# Substitutions in a minibinder against sigma-24

The target was RNA polymerase subunit sigma-24 from Eubacteriales.

Target sequence: MTKKELSQLFYLNREIEQNKKRLAELEEAAISCTAGEITGMPHGSGSVDKLGNYAAEIADLKALIELNIQKCWYELNRINRYIQGVEDSFMRQVLTYRYVNGLSWNQIALSIGGGNTADSVRMAHNRFLKEN

Starting minibinder: ELDEADFEAAMKALIRALEKNSGLSDSFIEDILELFREAFENSNGDESSDEVYYNMYQFAYFLSGGAFRSFLDDLDDD

A model of the two together, with the target as the first chain:
């Protein structure tokens, strides 16, 4: 597997976090819309259109989050299946820490110990992906 | 072989992680739980029930928001 393929769980996680932030903003805006604003004249269907637009966008975003969570399950299984085929136990740990657990290189070095540094782990990882 | 108690523990971890994700529909949660039940039944103890169990716990950890706080993209790329 390429580095890009191994990183898919990370990219999905980032998208889910961004979508959850947007969802919270939309839900808050929709609450403000239903609380009513009486300082100006109602514009007939204007307020109803805004609330309908929020509801549609909220529904779409919830569906996208659900789809991406399901994709994460399939990507996690795919990544783990690849890692199980790696003969070197050290590299299996590095790949799991990096691409499944999402640790930084420094965190991986601390977790493995044995005099490893962030740079030594990263270089071993880069060499492995180049040769495999 | 993964026994029933281990599977139920993994399912409880998954349910907790899913419930912490606000905005998920009940039907989606049921679909995900069914995926895991099918995976457990298909593993049947003859292949790697341990693999299914391991993947379920990792997925629950991921859903809890514990993963990827330090990101890949700060790495330069060779």
């Amino acid at each position: 597997m390429t580095k890009k393929e191994l990183s898919q769980l990370f990219y999905l996680n980032r998208e889910i976090e961004q979508n959850k932030k947007r969802l919270a903003e939309l839900e808050e805006a929709a609450i403000s819309c239903t609380a009513g604003e009486i300082t100006g004249m109602p514009h007939g269907s204007g307020s109803v259109d805004k609330l309908g637009n929020y509801a549609a966008e909220i529904a779409d975003l919830k569906a996208l989050i659900e789809l991406n969570i399901q994709k994460c399950w399939y990507e996690l299984n795919r990544i783990n299946r690849y890692i199980q085929g790696v003969e070197d136990s050290f590299m299996r740990q590095v790949l799991t820490y990096r691409y499944v657990n999402g640790l930084s290189w420094n965190q991986i070095a601390l977790s493995i110990g044995g005099g490893n540094t962030a740079d030594s782990v990263r270089m071993a990882h880069n060499r492995f992906l180049k040769e495999n | 072989e993964l026994d029933e108690a281990d599977f139920e523990a993994a399912m409880k971890a998954l349910i907790r992680a899913l419930e912490k994700n606000s905005g998920l529909s009940d039907s989606f949660i049921e679909d995900i739980l069914e995926l895991f039940r099918e995976a457990f039944e298909n593993s049947n103890g003859d292949e790697s029930s341990d693999e299914v169990y391991y993947n379920m716990y990792q997925f629950a950890y991921f859903l809890s928001g514990g993963a990827f706080r330090s990101f890949l993209d700060d790495l330069d790329d060779d």

Every structure and binding effect described here was computed rather than measured.

## Glutamine at 21, asparagine at 54

Glutamine in place of the binder's Asn21, with asparagine in place of Tyr54, left predicted binding about the same. The longer amide at 21 kept the hydrogen bond to target Lys20, and both residues at 54 only grazed the target. The starting design remained the parent, the design to beat.

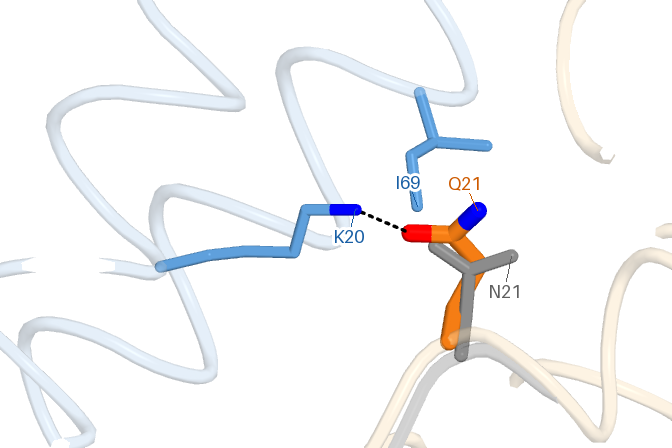
Glutamine (orange) in place of Asn21 (gray), with target Lys20 and Ile69 (blue). In every panel, a dashed line is a polar contact in that particular model; the discussion ignores those that don't recur across predictions.

## Glycine at 70

Glycine in place of Ser70 was predicted to be neutral and was not kept. Both residues brushed the target around Gly102 and Ser104. Binder Phe71 added a backbone hydrogen bond to target Gly102, without evident benefit.

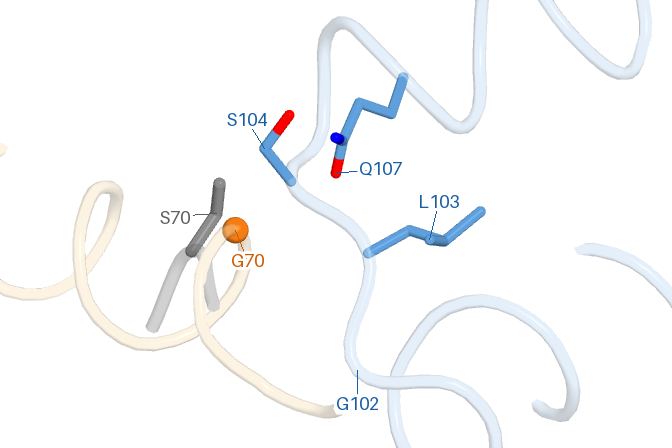
Glycine in place of Ser70, with target Gly102, Leu103, Ser104 and Gln107.

## Phenylalanine at 51 and 54

Phenylalanine in place of both Glu51 and Tyr54 brought a predicted gain, and this variant became the parent. Glu51 had rested against target Gln84 alone, whereas Phe51 also covered Asn80 and Arg81. Binder Phe54 settled against target Asn80, which the tyrosine had only skimmed. Broader packing may explain the gain, though neither substitution can take sole credit.

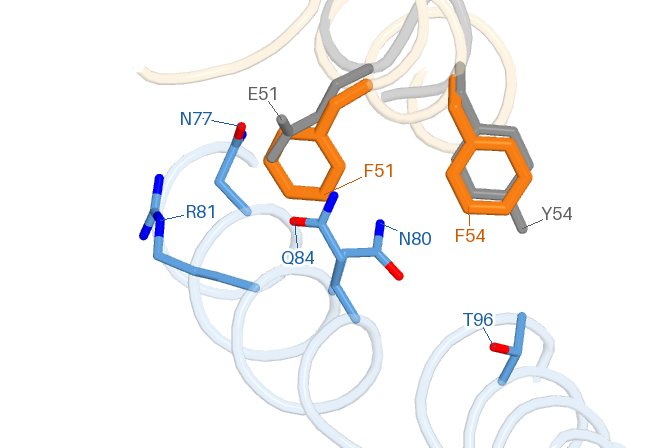
Phenylalanine in place of Glu51 and Tyr54, with target Asn80, Arg81 and Gln84.

## Tyrosine at 51

Tyrosine in place of Phe51 caused a large predicted loss. The phenylalanine had lain across target Asn80, Arg81 and Gln84, but this variant could not be placed reliably on the target. Why one added hydroxyl cost so much remained unexplained.

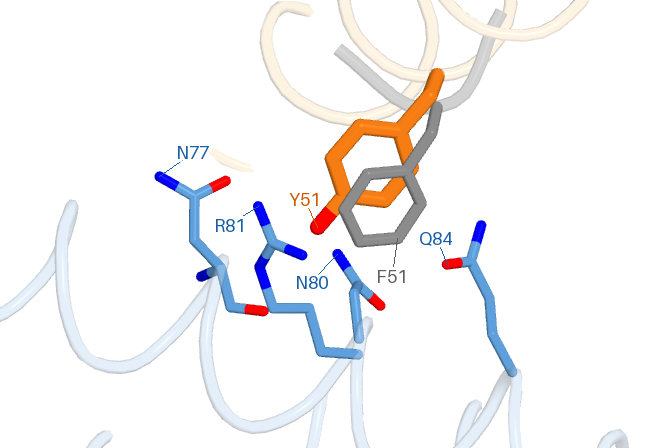
Tyrosine in place of Phe51, with target Asn80, Arg81 and Gln84.

## Isoleucine at 28, asparagine at 74

A predicted loss followed from isoleucine in place of Phe28 and asparagine in place of Asp74. The smaller isoleucine gave up the ring's close packing against target Glu66 and Ile69. Uncharged Asn74 traded a salt bridge to target Arg98 and a hydrogen bond to Trp105 for contacts along the target's Gly102 to Ser104 loop. Either could have been responsible.

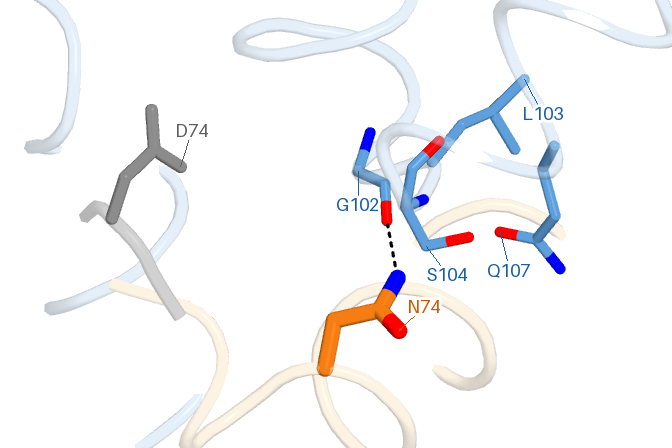
Asparagine in place of Asp74, with the parent overlaid on the new pose and target Gly102, Leu103 and Ser104.

## Leucine at 51, arginine at 72

Leucine in place of Phe51, paired with arginine in place of Leu72, gave a predicted loss. Leu51 scarcely reached target Asn80 and Gln84. Arg72 made a backbone hydrogen bond to target Arg98 but lost leucine's packing against that residue and Phe10. Putting a charge at this partly hydrophobic contact may have hurt, but the substitution was not isolated.

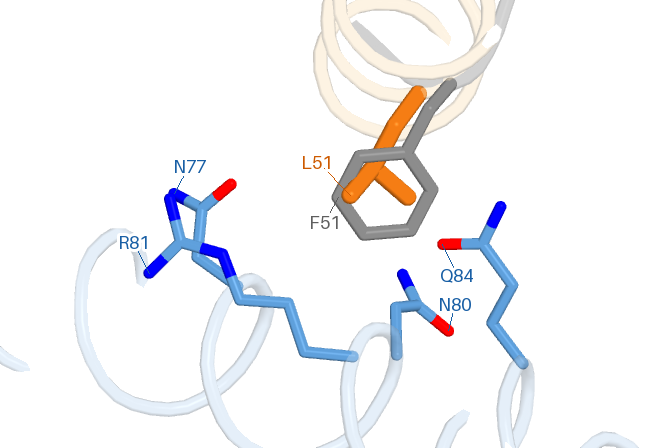
Leucine in place of Phe51, with target Asn80, Arg81 and Gln84.

## Glutamate at 25, threonine at 55

With glutamate in place of Ser25 and threonine in place of Asn55, the result was a predicted loss. Glu25 bonded to target Glu66 only through its backbone, losing serine's side-chain hydrogen bond. Thr55 kept a hydrogen bond to target Asn80 but lost the one to Asn77. The thinner polar network probably mattered.

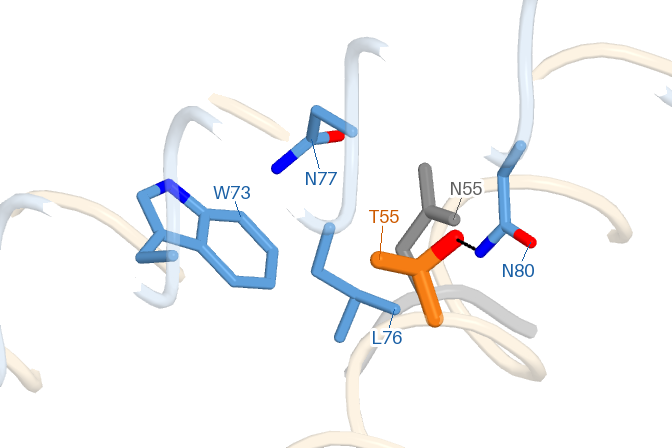
Threonine in place of Asn55, with target Trp73, Leu76, Asn77 and Asn80.

## Methionine at 36

Methionine in place of Phe36 produced a predicted gain and was carried forward in a new parent. Both side chains leaned on target Trp73. Binder Leu35 left that tryptophan, while binder Leu24, Ile32 and Phe71 picked up target Ile69, Gln70 and Arg98, respectively. The flexible methionine may have let the binder settle more comfortably than a rigid ring did.

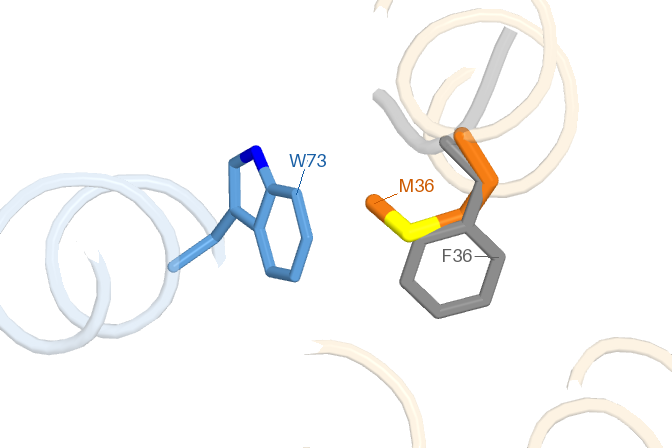
Methionine in place of Phe36, with target Trp73.

## Glutamine at 35, phenylalanine at 58

Predicted binding held steady with glutamine in place of Leu35 and phenylalanine in place of Gln58, so the parent stayed. Gln35 swapped packing against target Gln70 for a hydrogen bond. Phe58 lost a hydrogen bond to target Asn80 and added packing against Thr96. These trades may have balanced out.

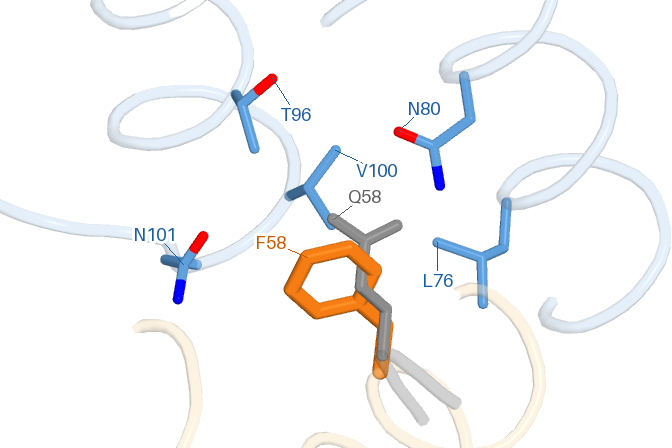
Phenylalanine in place of Gln58, with target Leu76, Asn80, Thr96 and Val100.

## Asparagine at 23, methionine at 28

Asparagine in place of Gly23 and methionine in place of Phe28 led to a predicted loss. Asn23 reached target Lys20, but Met28 lost the ring's contact with target Ile69. Target Glu66 also lost both hydrogen bonds from binder Ser25 and now lay near the like charge of binder Asp31, plausibly adding to the cost.

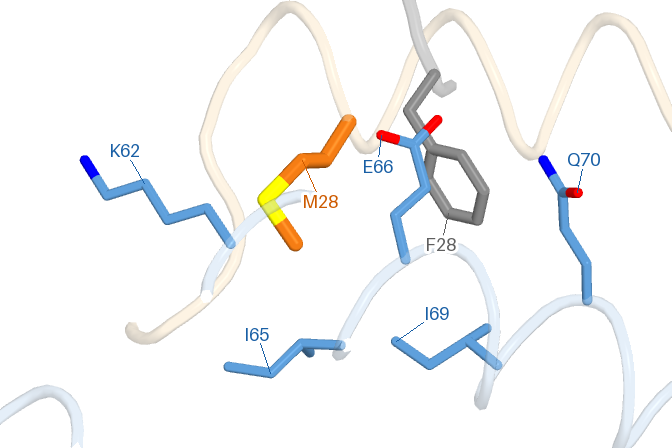
Methionine in place of Phe28, with target Ile65, Glu66 and Ile69.

## Methionine at 51

Methionine in place of Phe51 made little predicted difference and was not adopted. It kept contact with target Gln84 while letting go of Asn80 and Arg81, suggesting that the ring's wider reach was dispensable in this parent.

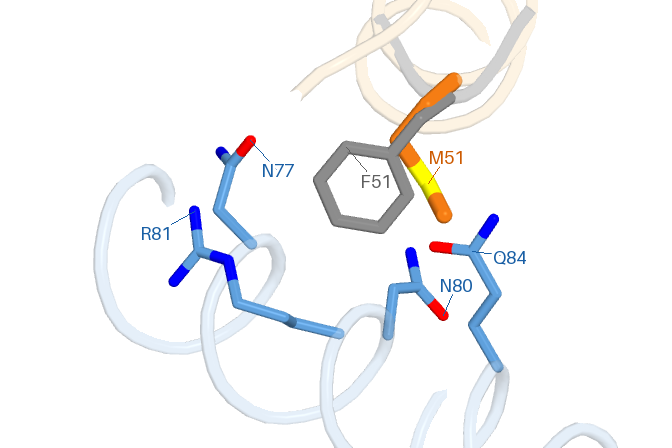
Methionine in place of Phe51, with target Asn80, Arg81 and Gln84.

## Lysine at 25, phenylalanine at 63

The variant with lysine in place of Ser25 and phenylalanine in place of Leu63 suffered a large predicted loss. Ser25 had hydrogen-bonded to target Glu66, and Leu63 had sat against target Ile69. The bulkier replacements may not have fitted, but no trustworthy bound arrangement emerged to show it.

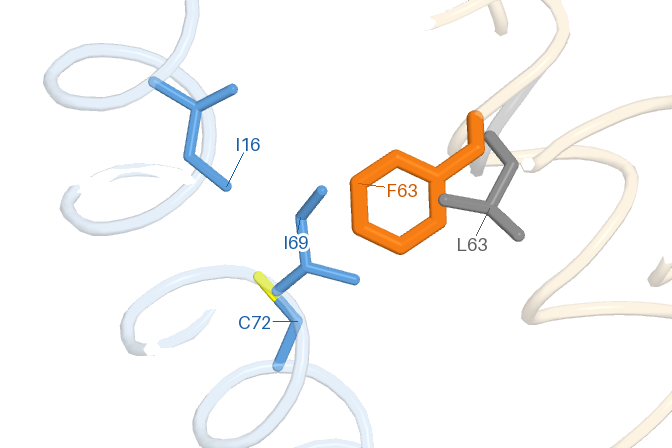
Phenylalanine in place of Leu63, with target Ile16, Ile69 and Cys72.

## Glutamine at 36, isoleucine at 68

Glutamine in place of Met36, together with isoleucine in place of Phe68, brought a large predicted loss. Gln36 still touched target Trp73. Binder Phe68 had nestled among target Leu9, Phe10, Asn13, Tyr99, Val100 and Gly102, with a backbone hydrogen bond to Asn101. Isoleucine kept only the Asn13 contact. Vacating this largely hydrophobic site seemed the likelier cause, although the polar glutamine could have contributed.

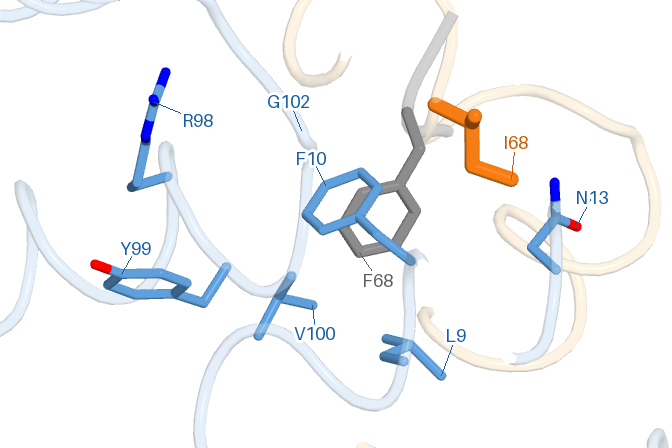
Isoleucine in place of Phe68, with target Leu9, Phe10, Asn13 and Tyr99.

## Leucine at 51, glutamine at 71

Neither a predicted gain nor a loss came from leucine in place of Phe51 and glutamine in place of Phe71, and the parent stood. Leu51 again made only glancing contact, while Gln71 kept target Arg98 and Gly102 but lost Phe10. This tolerance cast more suspicion on Arg72 in the earlier leucine variant, though the parents differed.

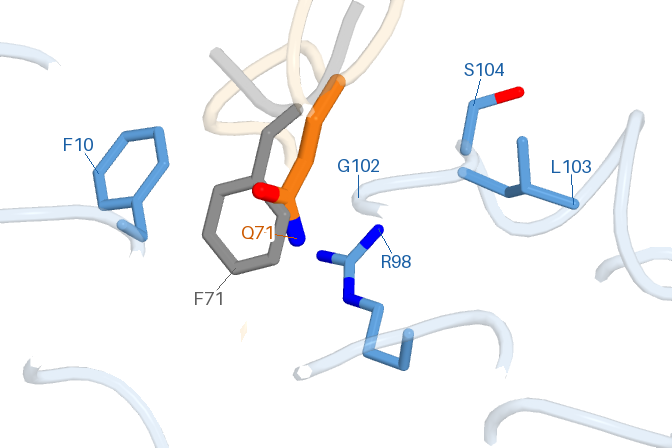
Glutamine in place of Phe71, with target Phe10, Arg98 and Gly102.

## Methionine at 24, phenylalanine at 74

Methionine in place of Leu24 and phenylalanine in place of Asp74 yielded a predicted loss. Both spread further, Met24 onto target Ile65 and Glu66, and Phe74 onto target Phe10, Tyr99 and Gly102. However, the aspartate's salt bridge to target Arg98 and hydrogen bond to the Trp105 backbone vanished, and binder Phe71 lost contacts too. The extra packing apparently could not compensate.

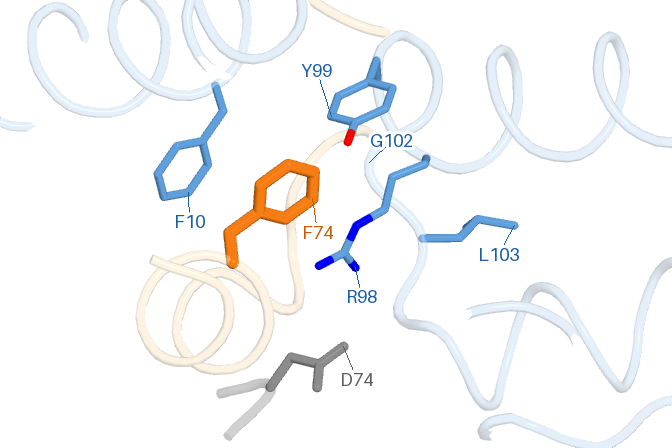
Phenylalanine in place of Asp74, with the parent overlaid on the new pose and target Phe10, Arg98 and Tyr99.

## Phenylalanine at 23, leucine at 62

Phenylalanine in place of Gly23 and leucine in place of Phe62 delivered a predicted gain, and both were kept. Glycine had hardly met the target, whereas the new ring lay against target Lys20, Leu23, Lys62 and Ile65. Lysine's long carbon chain makes a reasonable neighbour for an aromatic ring. Binder Leu62 retained target Leu9 and Cys72 but lost Asn13. The new ring probably helped, although it was never tested alone.

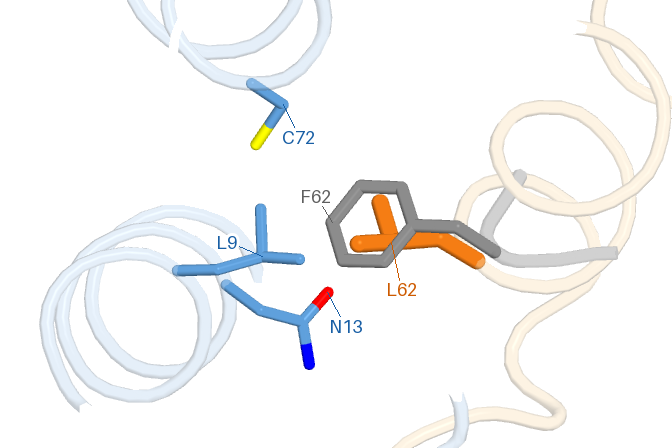
Leucine in place of Phe62, with target Leu9, Asn13 and Cys72.

## What this target wants from a binder

That last variant was the best overall, a large predicted gain over the start with a confidently modelled interface. It carried Phe23, Met36, Phe51, Phe54 and Leu62.

Final minibinder: ELDEADFEAAMKALIRALEKNSFLSDSFIEDILELMREAFENSNGDESSDFVYFNMYQFAYLLSGGAFRSFLDDLDDD

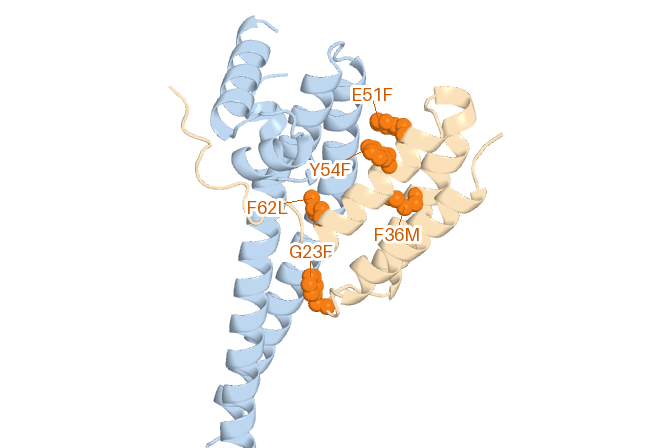
The final complex, with the target pale blue, the binder pale orange and side chains changed from the start as orange spheres.

The predictions favored a hydrophobic binder face along target Ile69, Cys72 and Trp73, built from Phe28, Phe59, Leu62, Leu63 and a flexible Met36, the only substitution to give a gain alone. They also favored aromatic rings at binder positions 23, near target Leu23 and Ile65, and 68, near target Leu9 and Phe10. Binder position 51 accepted phenylalanine, methionine and, in one pairing, leucine, but not tyrosine.

The favored designs kept their polar partners too: binder Ser25 for target Glu66, binder Asn55 for target Asn77 and Asn80, and binder Asp74 near target Arg98. Replacing any of these binder residues, or the rings at 28 and 68, always accompanied a predicted loss, as did phenylalanine at 63 and arginine at 72. Those changes look best avoided, bearing in mind that each came with a second substitution.